# Side-chain preferences of a minibinder against an OsmC family peroxiredoxin

The target, an OsmC family peroxiredoxin from Chloroflexota, has this sequence: MTGTFGGALEARGIPAGDGYLFSESVGELEKDNGTLVIKRVNVKYTLNVSAELQAEKEAAIQRAFDLHPGSCPVYKTVQTSIDISKELEIVET

The starting design, a 93-residue minibinder, has this sequence: SDRYRLRFIQRGDTVRLWIRDADDPDREELLMEARASDLREYARRVMRIVRRFRMSALVALYLLGQVLLPDQQATVRDDDGEITATVTRLRHQ

The predicted pose of the binder on its target:
Amino acid sequence: MTGTFGGALEARGIPAGDGYLFSESVGELEKDNGTLVIKRVNVKYTLNVSAELQAEKEAAIQRAFDLHPGSCPVYKTVQTSIDISKELEIVET
Amino acid sequence: SDRYRLRFIQRGDTVRLWIRDADDPDREELLMEARASDLREYARRVMRIVRRFRMSALVALYLLGQVLLPDQQATVRDDDGEITATVTRLRHQ
Repeated sequence: MTGTFGGALEARGIPAGDGYLFSESVGELEKDNGTLVIKRVNVKYTLNVSAELQAEKEAAIQRAFDLHPGSCPVYKTVQTSIDISKELEIVET
Repeated sequence: SDRYRLRFIQRGDTVRLWIRDADDPDREELLMEARASDLREYARRVMRIVRRFRMSALVALYLLGQVLLPDQQATVRDDDGEITATVTRLRHQ
């Protein structure tokens, strides 16, 4: 999902390369008869953006965040089997 | 223990994957540090981890999908569903 979010941001004029977009994904696994099965995933994004660009592009950032899972093949494949949540932190530079 | 947490972190081209027992937050083990751009090696290491820890195929898909699915892309659509941009993260030398 991170690459899809980054692509959605850059398509809207928001830099998302090195130093701009960061992510952390935590998956919770449970044993089921000796096999580790993934049940829940939380993805935390941090986006470094200038105050000027954030003020100009706030709605575009939110749209990219809200809509990017629908463009992610892995998300669409697994979303009925894994409980996926996402969070976004804006860090103004 | 029957519950674990996988933590996937990407900073630039560097990917780190950590595992810990959900009931022992003080002991987190680094499973892999890899380059996201080296897709063959990433996939090899992921499948080795999946096999070693008896993880389900869904865990494998989740980890591989972080980096490997066919050149991740985002499609930007307007309110009428028309494509206004396509952004693709490509593998490069």

The binder's first strand pairs with an exposed target strand around Ser25 to Lys31, and one of its loops pairs with target Leu36. Its second helix lies against a largely hydrophobic surface formed by target Ile38, Val41, Val74, Val78 and Ile82. All structures are computed, and every statement about binding comes from a prediction of the interface, not an experiment.

## The paired strand and the adjoining helix

The first variant changes binder aspartate 2 to asparagine, at a loop residue that rests against target Lys31 and hydrogen-bonds to its backbone. The mutation is predicted to be harmless. Asn2 loses the packing but keeps the backbone bond, so the charge seems dispensable.

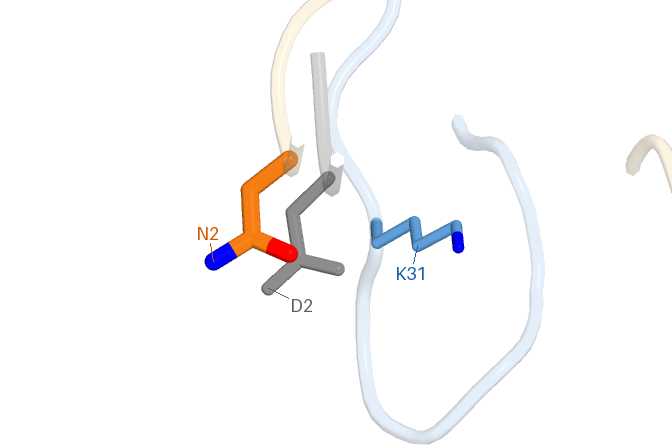
Aspartate 2 to asparagine beside target Lys31, with the old side chain gray, the new one orange and target residues blue. Dashes in these pictures mark polar contacts in a single prediction; the text goes by what most predictions agree on, which may be fewer bonds.

Next come arginine 7 to lysine and leucine 69 to tyrosine. On the binder's strand, Arg7 lies across target Val26 and Glu24, forming a salt bridge with the latter; in a loop, Leu69 touches target Val74. The modelled interaction holds steady. Both replacements keep their packing partners, while the salt bridge disappears, suggesting that it is not essential.

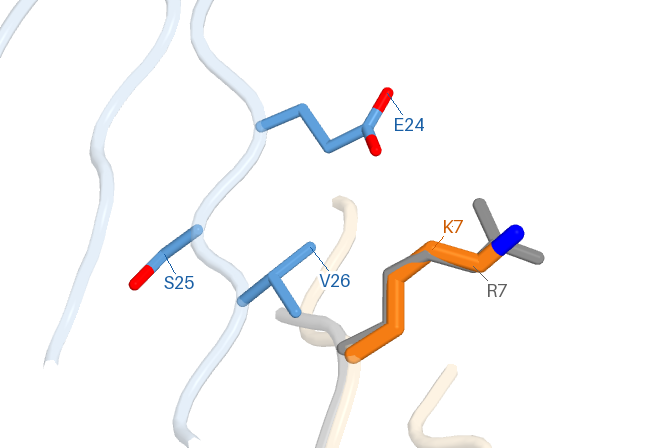
Arginine 7 to lysine, with target Glu24, Ser25 and Val26.

Binder tyrosine 62 to tryptophan alters a helix residue that hydrogen-bonds to target Ser25 and contacts Ile38 and Val41. The modelled interaction gets stronger, and this becomes the best design so far. Trp62 retains the hydrophobic contacts and also covers target Ser25, Val26 and Gly27. Its larger ring probably fills space beside the glycine, which has no side chain.

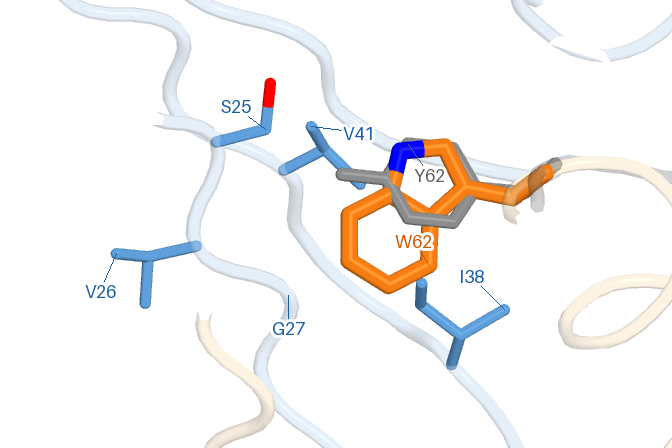
Tyrosine 62 to tryptophan among target Ser25, Val26, Gly27, Ile38 and Val41.

Leucine 6 to alanine is combined with arginine 7 to leucine. Binder Leu6 bonds to the backbone of target Gly27 and leans on Leu29, while Arg7 meets Glu24 and Val26. The pair is predicted to be harmful. Ala6 keeps its contacts, but Leu7 only grazes the target and binder Met55 leaves Leu29. Thinner packing along the strand may be responsible.

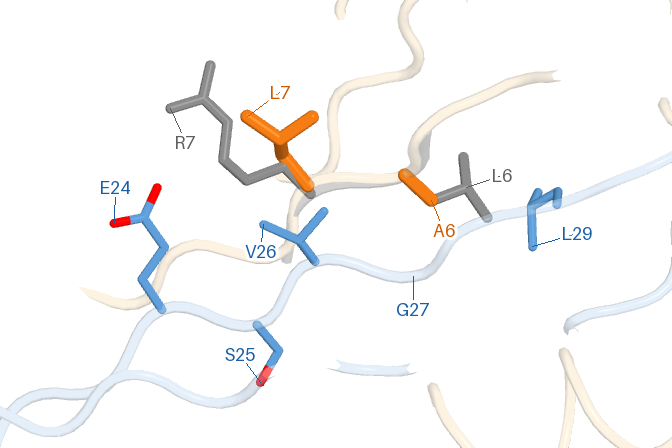
Leucine 6 to alanine and arginine 7 to leucine, opposite target Glu24 to Gly27 and Leu29.

In the helix, binder valine 59 to tyrosine replaces a side chain nestled against target Leu29 and Ile38. The modelled interaction gets much weaker. No reliable bound arrangement emerges, plausibly because the ring cannot fit where valine did.

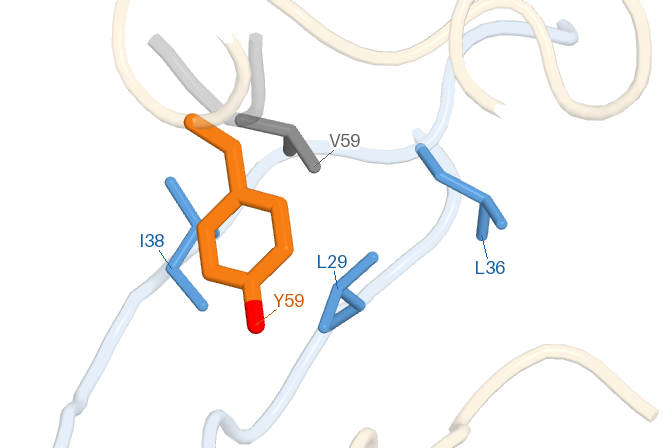
Valine 59 to tyrosine near target Leu29, Leu36 and Ile38.

Another variant joins leucine 58 to tyrosine with tryptophan 62 to phenylalanine. Binder Leu58 contacts target Val78 and Ile82, and Trp62 spans Ser25 to Gly27, Ile38 and Val41. This is predicted to be severely damaging. The binder shifts, Tyr58 trades Ile82 for Ser81, and Phe62 holds only Val41. Either added bulk at 58 or lost coverage at 62 could explain it.

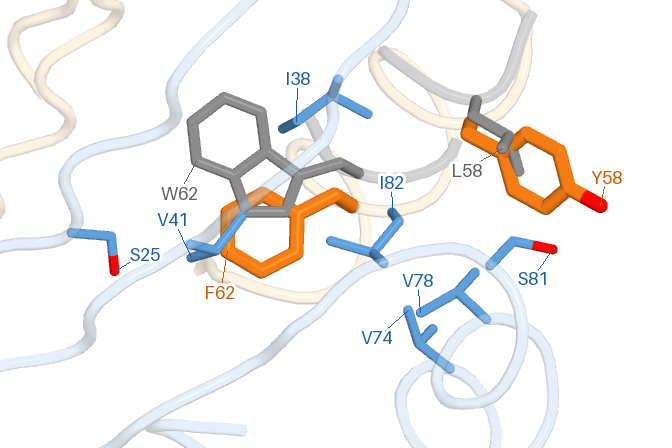
Leucine 58 to tyrosine and tryptophan 62 to phenylalanine, with target residues including Ile38, Val41, Val78 and Ile82.

## Outlying contacts and the end of the helix

Valine 76 to tryptophan enlarges a residue on the binder's fourth strand that just brushes target Arg12. It is predicted to be tolerated. Trp76 reaches target Thr4, Ala8 and Ser71, so additional contact need not bring a predicted gain.

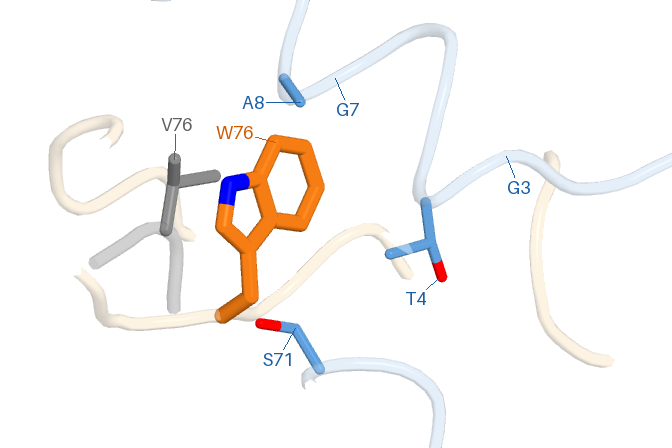
Valine 76 to tryptophan near target Thr4, Ala8 and Ser71, with the old binder laid onto the new pose.

Binder phenylalanine 8 to isoleucine affects a residue that meets the target through a backbone bond to Ser25. The modelled interaction gets weaker. That bond survives, and although binder His92 leaves target Asp18, the contacts offer no clear explanation.

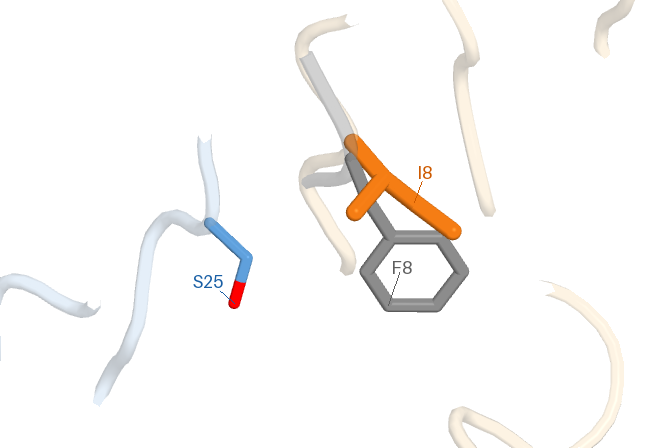
Phenylalanine 8 to isoleucine beside target Ser25.

At the helix's end, glutamine 66 to glutamate accompanies leucine 69 to glycine. Binder Gln66 scarcely reaches target Ser25, and Leu69 rests on Val74. The combination is predicted to be advantageous and becomes the best design so far. The binder repositions: Glu66 hydrogen-bonds to Ser25, Gly69 makes little contact, and binder Gln10 and Gly65 gain backbone bonds to target Ser23 and Met1, respectively. A new hydrogen-bond acceptor and a more flexible loop may both contribute.

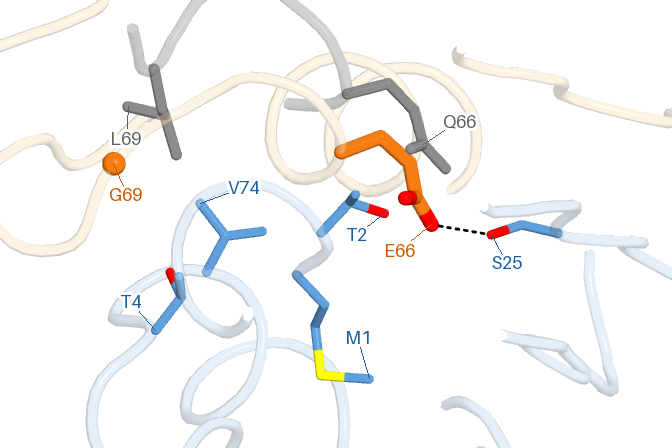
Glutamine 66 to glutamate and leucine 69 to glycine, with target Met1, Thr2, Thr4, Ser25 and Val74.

## The helix face and its flanking residues

Valine 59 to leucine and leucine 61 to alanine are tried together. Binder Val59 contacts target Leu29 and Ile38, whereas Leu61 covers Val74 and Val78. The modelled interaction weakens. Leu59 keeps its partners, but Ala61 hardly reaches Val74 and binder Trp62 leaves Gly27. Crowding at 59 and a gap at 61 are both plausible causes.

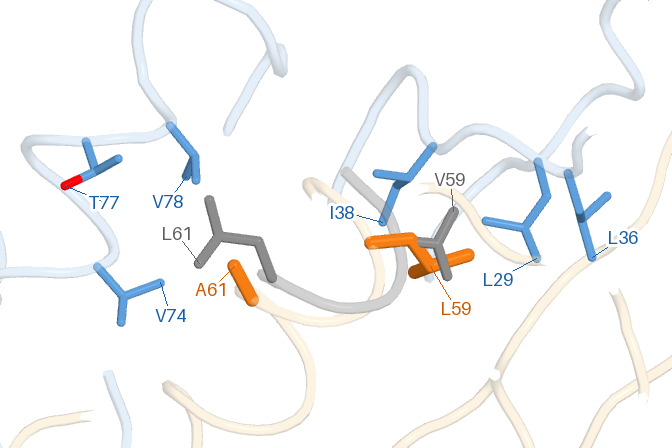
Valine 59 to leucine and leucine 61 to alanine, with target Leu29, Ile38, Val74 and Val78.

Two binder loops change with arginine 54 to threonine and glycine 69 to leucine. Arg54 bonds to the backbone of target Leu36, and Gly69 skims Thr4 and Pro73. The variant is predicted to be harmful. Thr54 keeps the bond, Leu69 finds no lasting partner, and the link from binder Gln10 to target Ser23 disappears. Restoring leucine may partly undo the earlier repositioning, though its effect is not isolated.

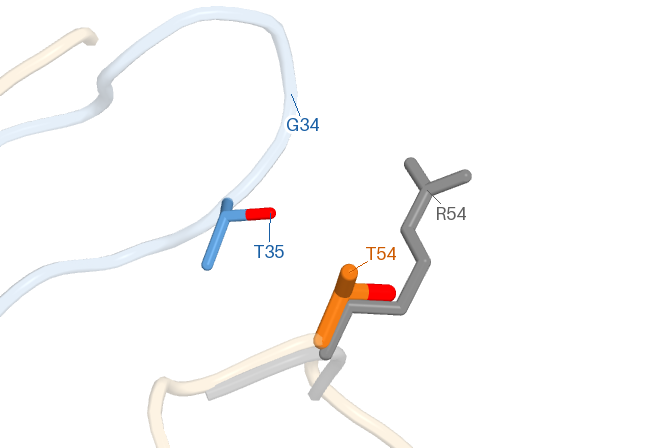
Arginine 54 to threonine near target Gly34 and Thr35.

Leucine 58 to alanine is paired with tryptophan 62 to leucine. Binder Leu58 now contacts target Ile38, Val78 and Ile82, and Trp62 contacts Gly27, Ile38 and Val41. A far weaker modelled interaction results. Ala58 is almost out of reach and Leu62 retains only Ile38, probably leaving the hydrophobic surface underfilled.

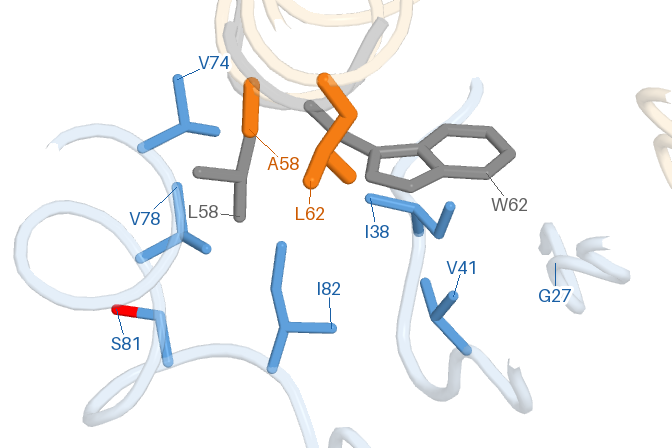
Leucine 58 to alanine and tryptophan 62 to leucine, with target Gly27, Ile38, Val41, Val78 and Ile82.

The next mutations are arginine 3 to tyrosine and glutamine 73 to threonine. Binder Arg3 lightly touches target Leu29 and Glu30; Gln73 lies on Pro73 and hydrogen-bonds to Thr77. Together they are predicted to be harmless. Tyr3 settles against Glu30 while Thr73 loses the hydrogen bond, so these changes may be minor or may cancel.

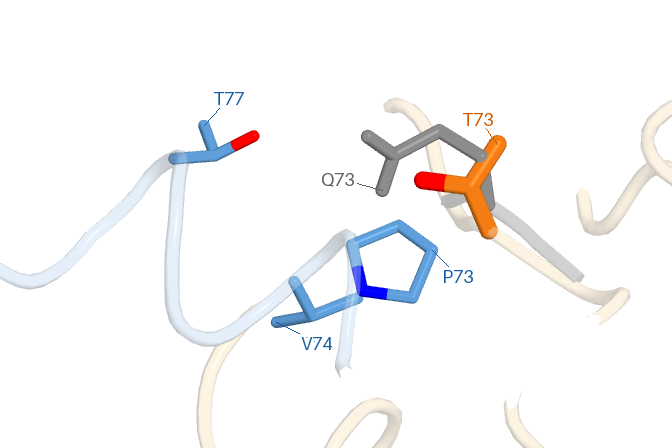
Glutamine 73 to threonine beside target Pro73, Val74 and Thr77.

Valine 59 to aspartate, with tryptophan 62 to leucine, alters the binder side chains that share target Ile38 and also touch Leu29, Gly27 and Val41. The variant is predicted to be very damaging. Asp59 abandons Leu29 and hydrogen-bonds to the Ile38 backbone, while Leu62 again holds only Ile38. Burying a charge could be costly, but losing the ring might suffice.

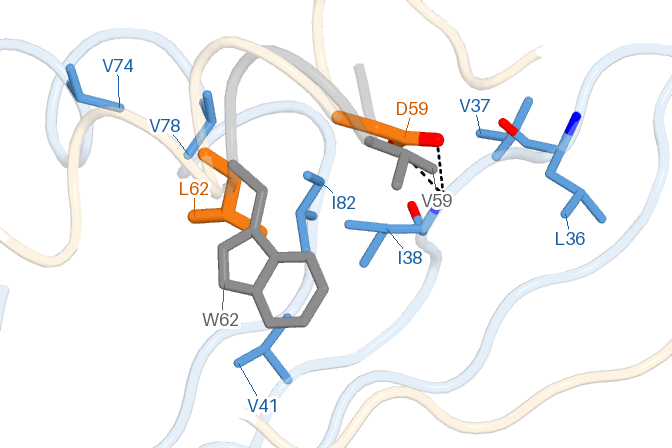
Valine 59 to aspartate and tryptophan 62 to leucine around target Val37, Ile38 and Val41.

## The strand and helix around target Ser25 to Leu29

Binder phenylalanine 8 to leucine revisits the backbone partner of target Ser25. The modelled interaction is essentially unchanged. The bond persists, and binder Glu66 gains one to target Gly3. Leucine may fit better than isoleucine because, like phenylalanine, it does not branch next to the backbone.

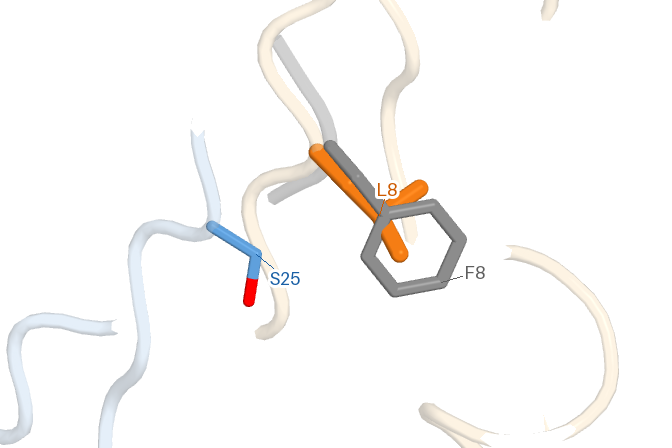
Phenylalanine 8 to leucine beside target Ser25.

Valine 59 to phenylalanine comes with glutamine 73 to leucine, replacing the binder's contacts with target Leu29 and Ile38 and with Pro73 and Thr77, respectively. The modelled interaction gets far weaker. Phe59 keeps its partners, but binder Met55 and Ser56 lose packing and Leu73 disengages. The earlier tyrosine result makes bulk at 59 the likelier cause.

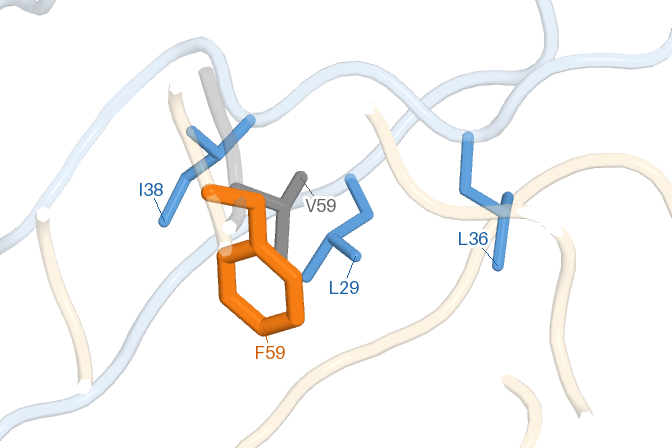
Valine 59 to phenylalanine near target Leu29, Leu36 and Ile38.

Binder tryptophan 62 to leucine is then made alone, removing the ring from target Gly27, Ile38 and Val41. It is predicted to be severely harmful. Leu62 touches only Ile38, and binder Gly65 and Glu66 lose their bonds to target Met1 and Ser25, suggesting that the ring seats the helix. This mutation could account for both earlier variants containing it.

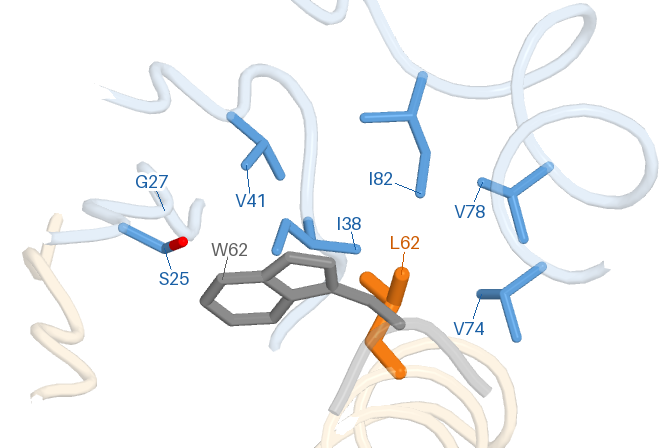
Tryptophan 62 to leucine, with target Ser25, Gly27, Ile38 and Val41.

Binder leucine 6 to isoleucine reshapes the residue that bonds to target Gly27 and rests on Leu29. The swap is predicted to be tolerated. Both contacts remain, probably because size and hydrophobicity are conserved.

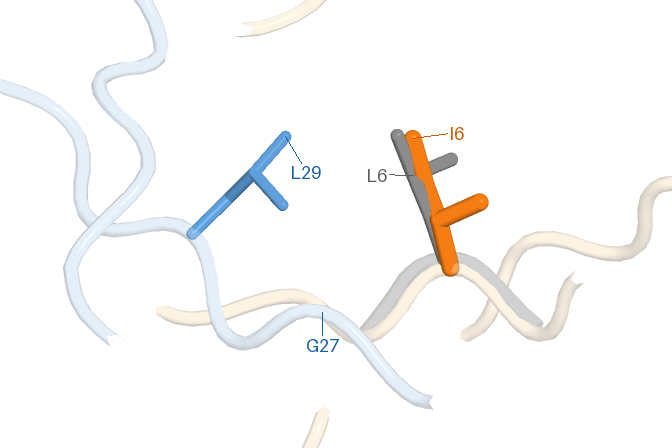
Leucine 6 to isoleucine beside target Gly27 and Leu29.

Phenylalanine 8 to leucine is also combined with alanine 43 to valine. Binder Phe8 pairs with target Ser25, while Ala43, in the first helix, has no persistent target contact. The modelled interaction gets stronger, giving a new best design so far. Binder Glu66 adds hydrogen bonds to target Thr2 and Gly3, and Trp62 regains Val26. Since Leu8 alone made no predicted difference, Val43 or the combination appears responsible. Val43 stays clear of the target, so its effect is presumably indirect.

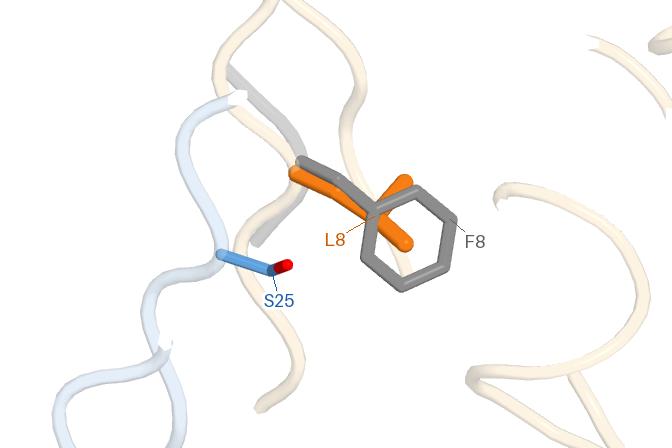
Phenylalanine 8 to leucine, with target Ser25.

## What the target wants from a binder

That last variant is the best overall, carrying Leu8, Val43, Trp62, Glu66 and Gly69. Its interface is confidently modelled, and its predicted interaction is far stronger than that of the starting design.

Its sequence is: SDRYRLRLIQRGDTVRLWIRDADDPDREELLMEARASDLREYVRRVMRIVRRFRMSALVALWLLGEVLGPDQQATVRDDDGEITATVTRLRHQ

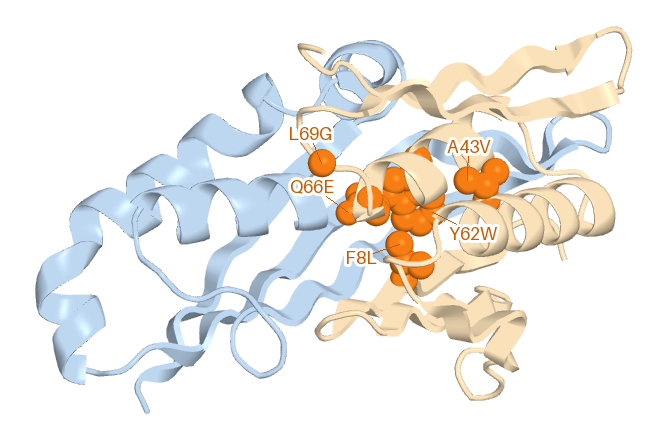
The final complex, with the target pale blue, the binder pale orange and side chains that differ from the start as orange spheres.

The predictions favor a binder strand paired with the target backbone from Ser23 to Lys31, a loop paired with target Leu36, and a closely fitted helix alongside. The clearest preferences are tryptophan at binder position 62, bridging target Gly27, Ile38 and Val41, and a compact valine at 59 against Leu29 and Ile38. Leucines at binder 58 and 61 suit the surface around target Val78, although they were changed only alongside other residues. Glu66 with Gly69 is favored as a pair, with hydrogen bonds to target Ser25 and the amino terminus, as is Leu8 with Val43.

On the binder's strand, the predictions accept leucine or isoleucine at 6 and a long, basic side chain at 7, while positions 2, 3 and 76 appear permissive. They argue against aromatic bulk at 59, a smaller side chain at 62, isoleucine at 8 and, less certainly, trimming the helix leucines to alanine.